Q: A tryptophan, with its broad aromatic ring, sits in a helix at the binding site of this bacterial PIN domain nuclease. What are the starting sequences of the target and its 92-residue minibinder?

Target: MRLLLDTQVALWWLTASPRLSKSSRELMVRSPCAVSVASVWEVDLKHRLGKLPIAPGRFRDEMRSAGATVLSVIDEHVLTRVKAAESHRDPFDRLLLSVAEAENFVLLTADTALIALGRQEPRLPIRNA

Starting binder: MSPKERKAYMELLSKEDRYTLLGMEDPSFKKSDLEKIKEKHEERLRGLRERYEKKVKEAKSEEERRAYEEAYELVERKLNESFERIKKEKAQ

How should I read the comparisons?

A: All structures and binding effects here are computed predictions, not laboratory measurements. Every mutation is in the binder, and each mutant is compared with the template, the best design so far.

Q: What does Lys78Glu, in helix 5, do?

A: The modelled interaction gets weaker. Lys78 forms a salt bridge with the target's Glu62 and hydrogen-bonds to its Ser65. The mutant has no reliable pose, plausibly because the swap sets one negative charge against another.

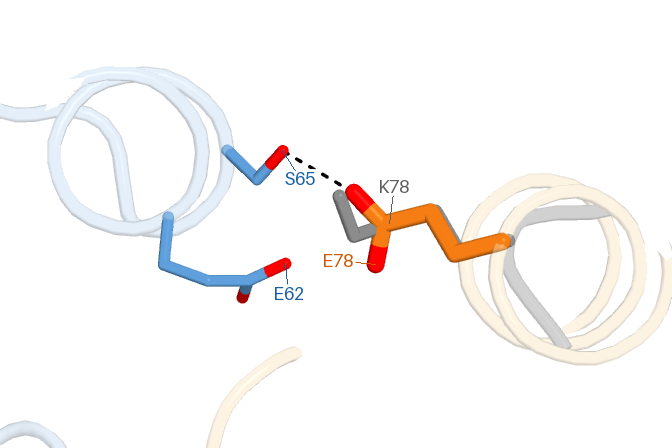
Lys78Glu beside target Glu62 and Ser65, with the old side chain gray, the new one orange and target residues blue. Here and below, any dashes link polar atoms that lie close in one sampled model; a bond that most other predictions lack is treated as absent in the text.

Q: And Met1Gln/Arg18Glu?

A: This mutant is predicted to bind worse. The terminal Met1 rests on target Ala66 and Gly67, while Arg18, in helix 2, hydrogen-bonds to the backbone of target Trp13 and Leu14. Glutamate cannot donate such bonds, but with two mutations and no trustworthy pose, the cause stays open.

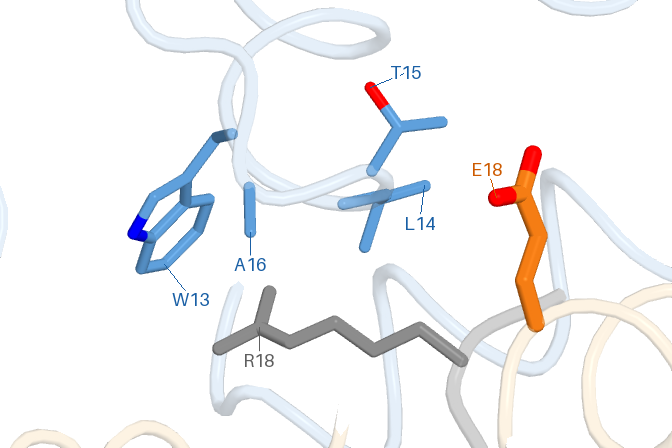
Arg18Glu, laid onto the template's pose, near target Trp13, Leu14, Thr15 and Ala16.

Q: How does Leu22Asn, in helix 2, fare?

A: It is inferior by the score. Leu22 lies against target Leu14, Ile54 and Glu62. The model cannot place the mutant with confidence, and a polar amide is probably a poor partner for the two hydrophobic residues.

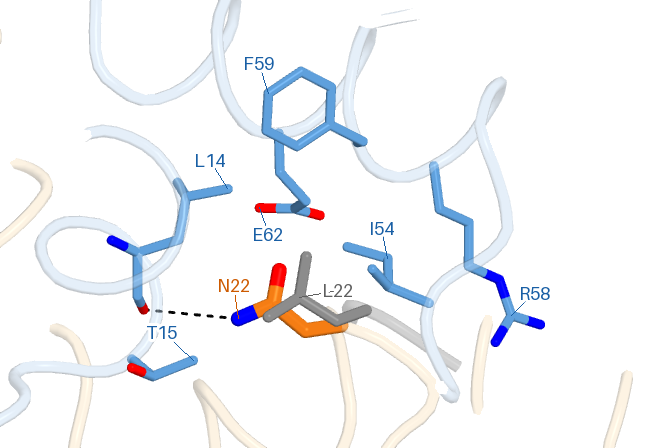
Leu22Asn among target Leu14, Ile54, Arg58 and Glu62.

Q: What about Leu21Met/Arg85Glu?

A: Binding is less likely, by the model. Leu21, in helix 2, leans on target Glu62, and its backbone hydrogen-bonds to target Arg58. Arg85, in helix 5, is near that same arginine, so reversing its charge looks helpful on paper. Yet no dependable pose emerges, and the two effects cannot be separated.

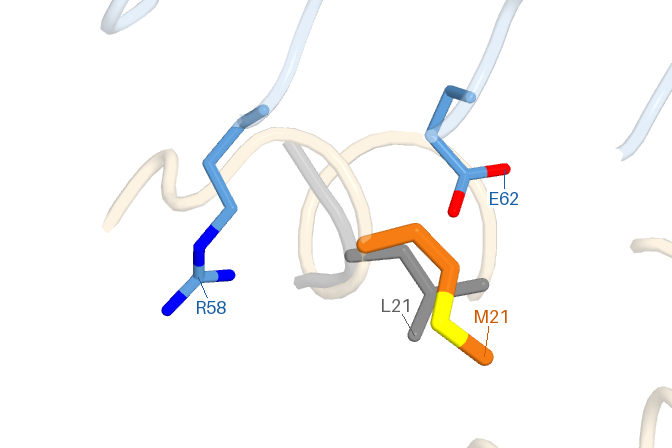
Leu21Met beside target Arg58 and Glu62.

Q: Lys15Phe/Leu21Trp puts two aromatic residues in helix 2. What follows?

A: The modelled interaction weakens. Lys15 only grazes target Thr15, Ala16 and Pro18, whereas Leu21 sits against target Glu62. Either ring could be too bulky, though the mutant's placement is too uncertain to tell.

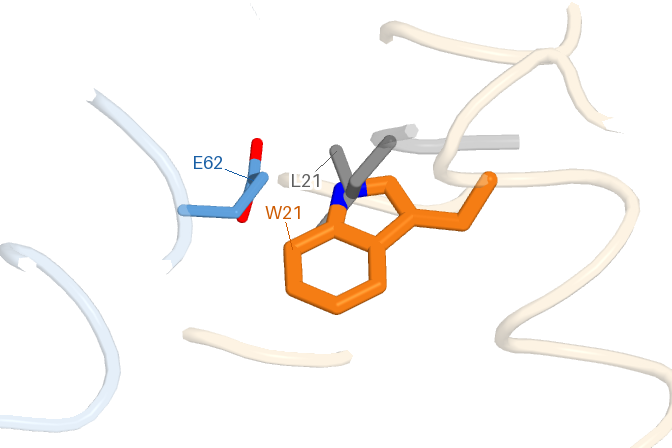
Leu21Trp next to target Glu62.

Q: What comes of Leu74Lys/Ser82Ala, both in helix 5?

A: The pair is predicted to bind better and becomes the template. Leu74 has no lasting target contact, but Lys74 lies against target Ser65 and hydrogen-bonds to its backbone, as a long side chain with an amino tip can. Position 82 stays off the interface. Meanwhile, binder Tyr9 loses its hydrogen bond to target Glu62, and binder Lys78 nears target Arg58. The new bond may help, but neither mutation is tested alone.

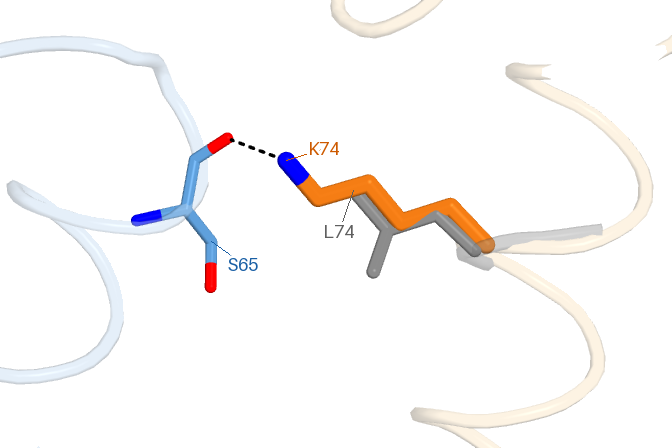
Leu74Lys beside target Ser65.

Q: And Ser32Ala, in a loop?

A: The modelled interaction gets much stronger, so this mutation is carried forward too. Neither residue makes steady contact with the target. Binder Tyr9 regains its bond to target Glu62 and binder Lys78 is no longer close to target Arg58, although the Leu21 backbone loses its bond to that arginine. These shifts do not clearly explain so large a gain, which may arise indirectly through the binder's shape.

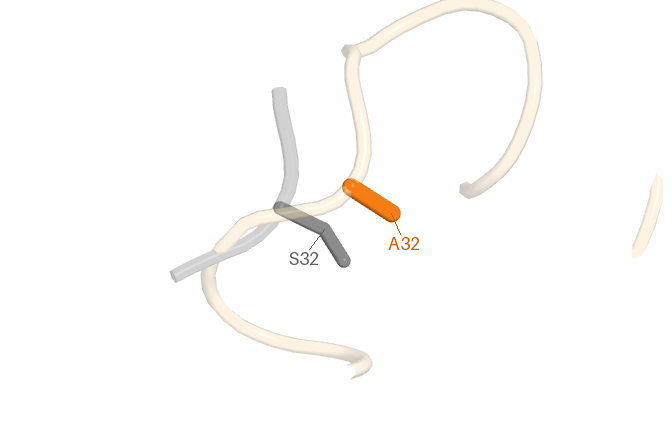
Ser32Ala, with no target residue close enough to be drawn.

Q: What happens with Leu21Asn/Met24Ser?

A: It is far inferior by the score. In the template, Leu21 meets target Glu62, and Met24, in the loop after helix 2, covers target Pro53 and Ile54. Both replacements are polar and offer less surface for packing, which may be why no convincing pose remains.

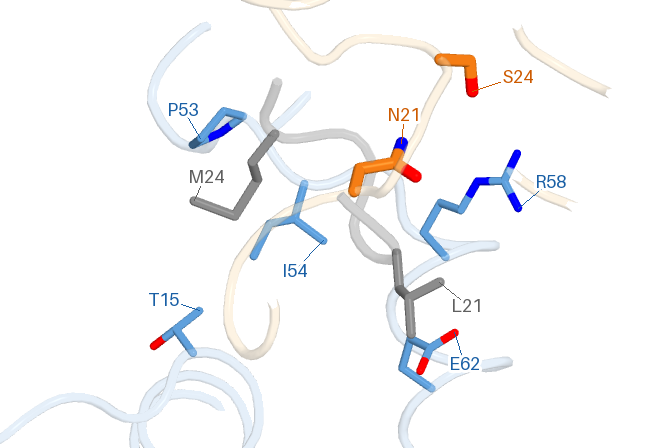
Leu21Asn/Met24Ser, laid onto the template's pose, near target Pro53, Ile54, Arg58 and Glu62.

Q: How about Arg18Val/Lys78His?

A: The model makes this mutant much less likely to bind. Valine cannot reproduce the hydrogen bonds from Arg18 to the backbone of target Trp13 and Leu14. Histidine, shorter than lysine and mostly neutral, is a doubtful salt-bridge partner for target Glu62. Either loss could matter, and the pose is unresolved.

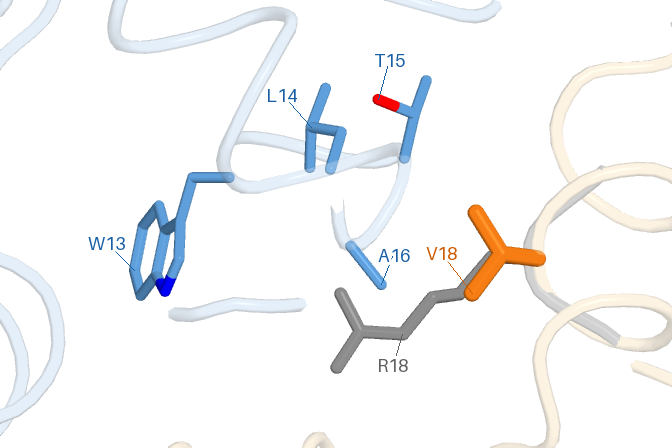
Arg18Val, laid onto the template's pose, near target Trp13, Leu14, Thr15 and Ala16.

Q: What does Tyr9Val/Leu21Tyr give?

A: Predicted binding is far worse. Tyr9, in helix 1, lies over target Ser65 and Ala66 and hydrogen-bonds to target Glu62, which Leu21 also touches. Valine lacks the reach and hydroxyl, while tyrosine adds bulk at 21. Without a reliable pose, neither can be singled out.

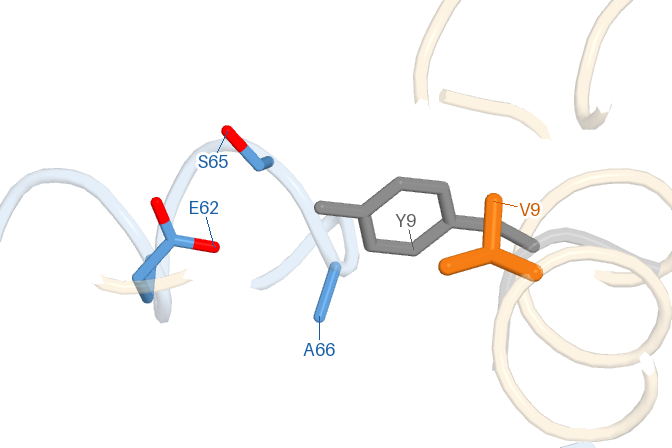
Tyr9Val, laid onto the template's pose, near target Glu62, Ser65 and Ala66.

Q: Leu22Phe keeps that position hydrophobic. How does it do?

A: The modelled interaction becomes much weaker. Phe22 keeps the leucine's contacts with target Leu14, Ile54 and Glu62 and adds Thr15. Binder Arg18 also reaches that threonine, the Leu21 backbone bonds to target Arg58 again, and binder Lys78 approaches Arg58's like charge. The contacts do not readily explain the drop; perhaps a rigid ring fits less well than a branched chain.

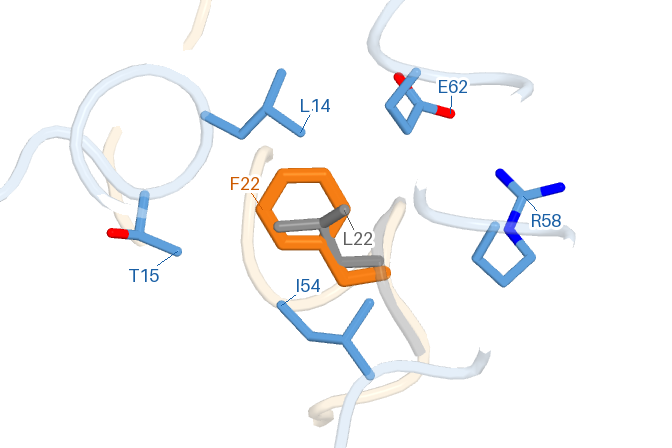
Leu22Phe among target Leu14, Thr15, Ile54, Arg58 and Glu62.

Q: And Met24Leu?

A: It is about level by the score, so the template stays. Leucine covers target Pro53 and Ile54 as methionine does, suggesting that either hydrophobic chain serves. Binder Arg18 loses its bond to the backbone of target Leu14 at no evident cost.

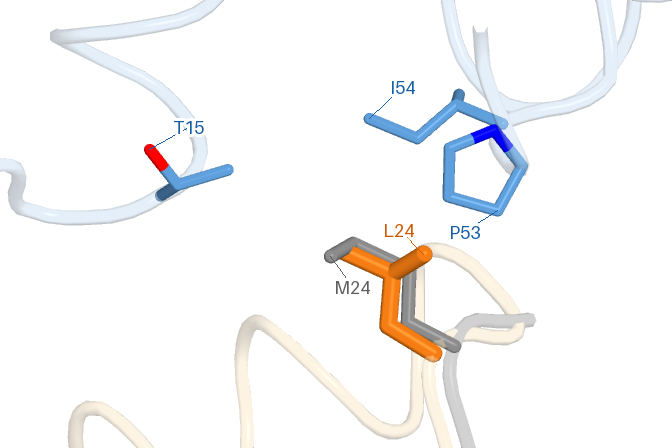
Met24Leu beside target Thr15, Pro53 and Ile54.

Q: What is the result of Arg6Phe/Lys15Gln?

A: This pair is predicted to bind much worse. Arg6, in helix 1, rests on target Trp13 and Val29 and hydrogen-bonds to the backbone of target Met28, Val29, Ser31, Ala66 and Gly67. Phe6 fills the same area but cannot make those bonds. Gln15 gains a bond to the backbone of target Thr15, binder Lys7 touches target Val29, and Arg18 loses its Leu14 bond. Losing the Arg6 network is the likeliest cause, though it is not isolated.

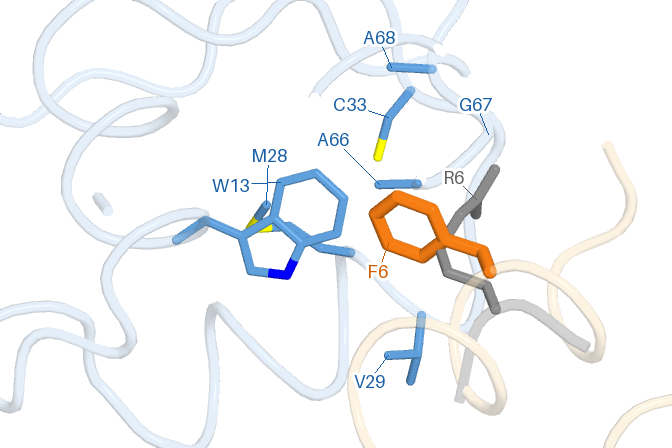
Arg6Phe among target Trp13, Met28, Val29, Cys33, Ala66 and Gly67.

Q: How does Lys15Glu/Arg18Gln compare?

A: It is far less likely to bind, by the model. Glu15 gives up the lysine's light contact. Gln18 merely brushes target Leu14, Thr15 and Ala16, without arginine's bonds to the target backbone. Glutamine may be too short, although the pair also removes two positive charges.

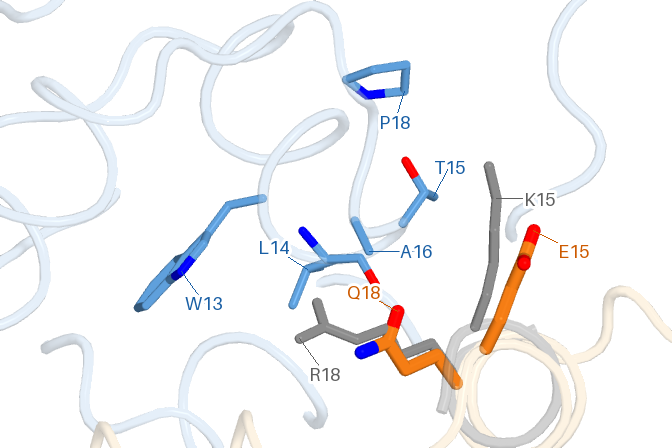
Lys15Glu/Arg18Gln near target Trp13, Leu14, Thr15, Ala16 and Pro18.

Q: And Lys15Pro/Lys74Leu?

A: The modelled interaction weakens sharply. Back as leucine, position 74 only skims target Ser65 and loses the backbone bond. Pro15 makes no steady contact and may distort helix 2. Binder Lys7 picks up target Val29, while Arg18 drops its Leu14 bond. This is consistent with Lys74 being useful, but proline could account for the decline.

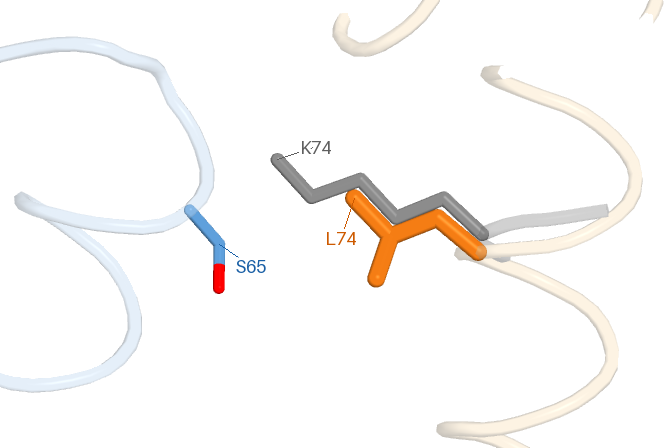
Lys74Leu beside target Ser65.

Q: What does Leu22Glu do?

A: By the score, it is greatly inferior. No credible pose is found, but the leucine's location suggests a reason: a carboxylate would face the target's hydrophobic Leu14 and Ile54 and its negative Glu62.

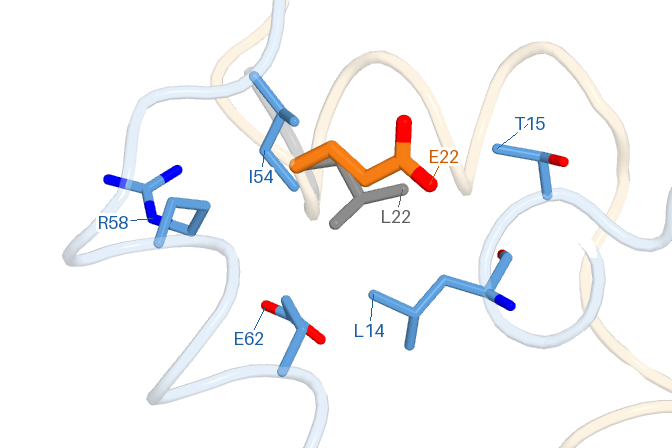
Leu22Glu among target Leu14, Thr15, Ile54, Arg58 and Glu62.

Q: What about Thr20Ala/Ser28Glu, in helices 2 and 3?

A: Binding becomes more likely, by the model, and this mutant is the new template. Neither position holds a target contact before or after. Elsewhere, binder Met24 adds target Thr15 and the Leu21 backbone bonds to target Arg58, while Lys78 nears that arginine and Arg18 loses its Leu14 bond. Alanine and glutamate both favor helices, so an effect on the fold is possible, but the contacts do not settle it.

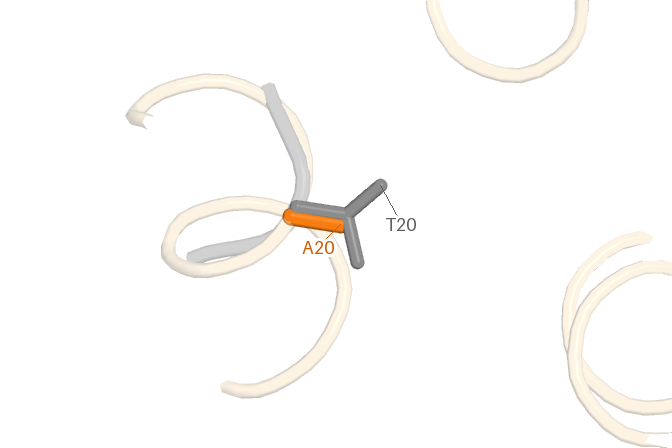
Thr20Ala, with no target residue close enough to be drawn.

Q: How does Tyr9Leu turn out?

A: It is predicted to bind worse. Tyr9 lies against target Ser65 and Ala66, which Leu9 hardly reaches. Binder Lys78 is no longer near target Arg58, yet the mutant still falls behind, so the ring's coverage probably matters.

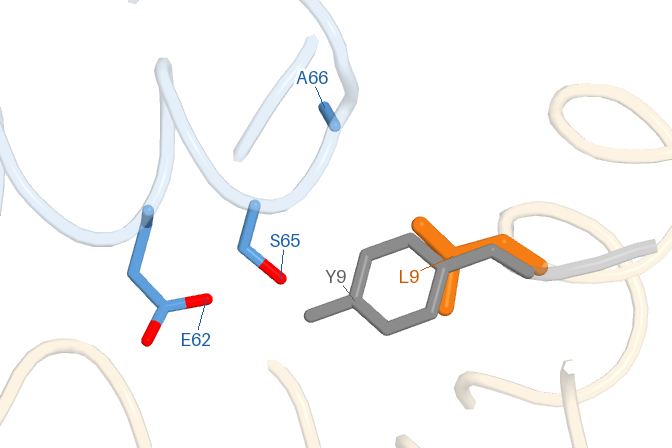
Tyr9Leu near target Glu62, Ser65 and Ala66.

Q: And Pro3Tyr/Lys15Ala?

A: The modelled interaction is weaker. In helix 1, Tyr3 keeps the proline's contact with target Arg30 and adds Val29. However, Ala15 loses the lysine's glancing contacts, and binder Met1 comes off target Ala66. Which mutation is responsible is unclear.

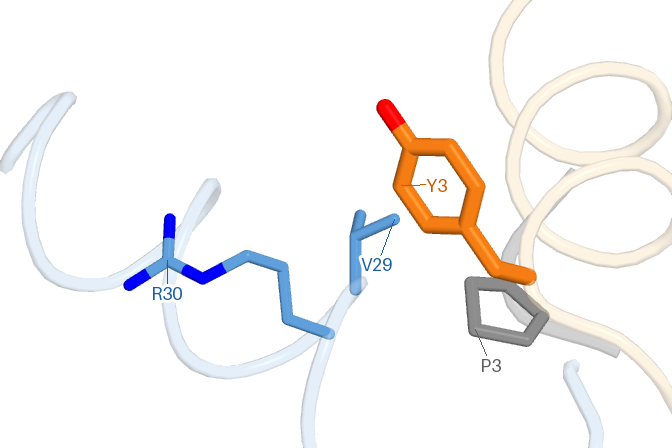
Pro3Tyr beside target Val29 and Arg30.

Q: Which design is best overall?

A: It is the one carrying Thr20Ala/Ser28Glu/Ser32Ala/Leu74Lys/Ser82Ala. It is predicted to bind far better than the start, with a confidently modelled interface, although Lys74 is the only new residue in steady contact with the target.

Final binder: MSPKERKAYMELLSKEDRYALLGMEDPEFKKADLEKIKEKHEERLRGLRERYEKKVKEAKSEEERRAYEEAYEKVERKLNEAFERIKKEKAQ

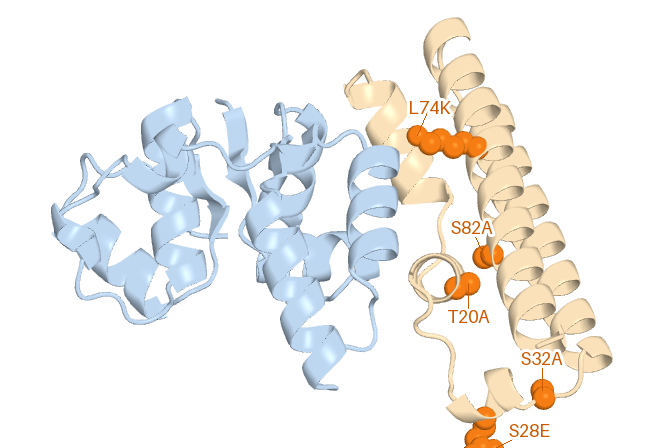
The whole final complex, with the target pale blue, the binder pale orange and side chains that differ from the start as orange spheres.

Q: What does this target want from a binder?

A: The predictions favor long, positively charged hydrogen-bond donors: Arg6 for the target backbone around Val29 and Ala66, Arg18 for that of Trp13, Lys74 for that of Ser65, and Lys78 for the Glu62 side chain. Only Lys78 is tested alone, so the others are less certain.

For packing, they favor leucine at binder position 22 against target Leu14 and Ile54, methionine or leucine at 24 over target Pro53 and Ile54, and tyrosine at 9 over target Ser65 and Ala66. Leu21 and Lys15 seem worth keeping, though their replacements always come with another mutation. Positions off the interface also deserve attention, as Ala32 shows.

The predictions argue against an acid at 78, polar, acidic or aromatic replacements at 22, a smaller side chain at 9, and giving up the arginines that bond to the target's backbone.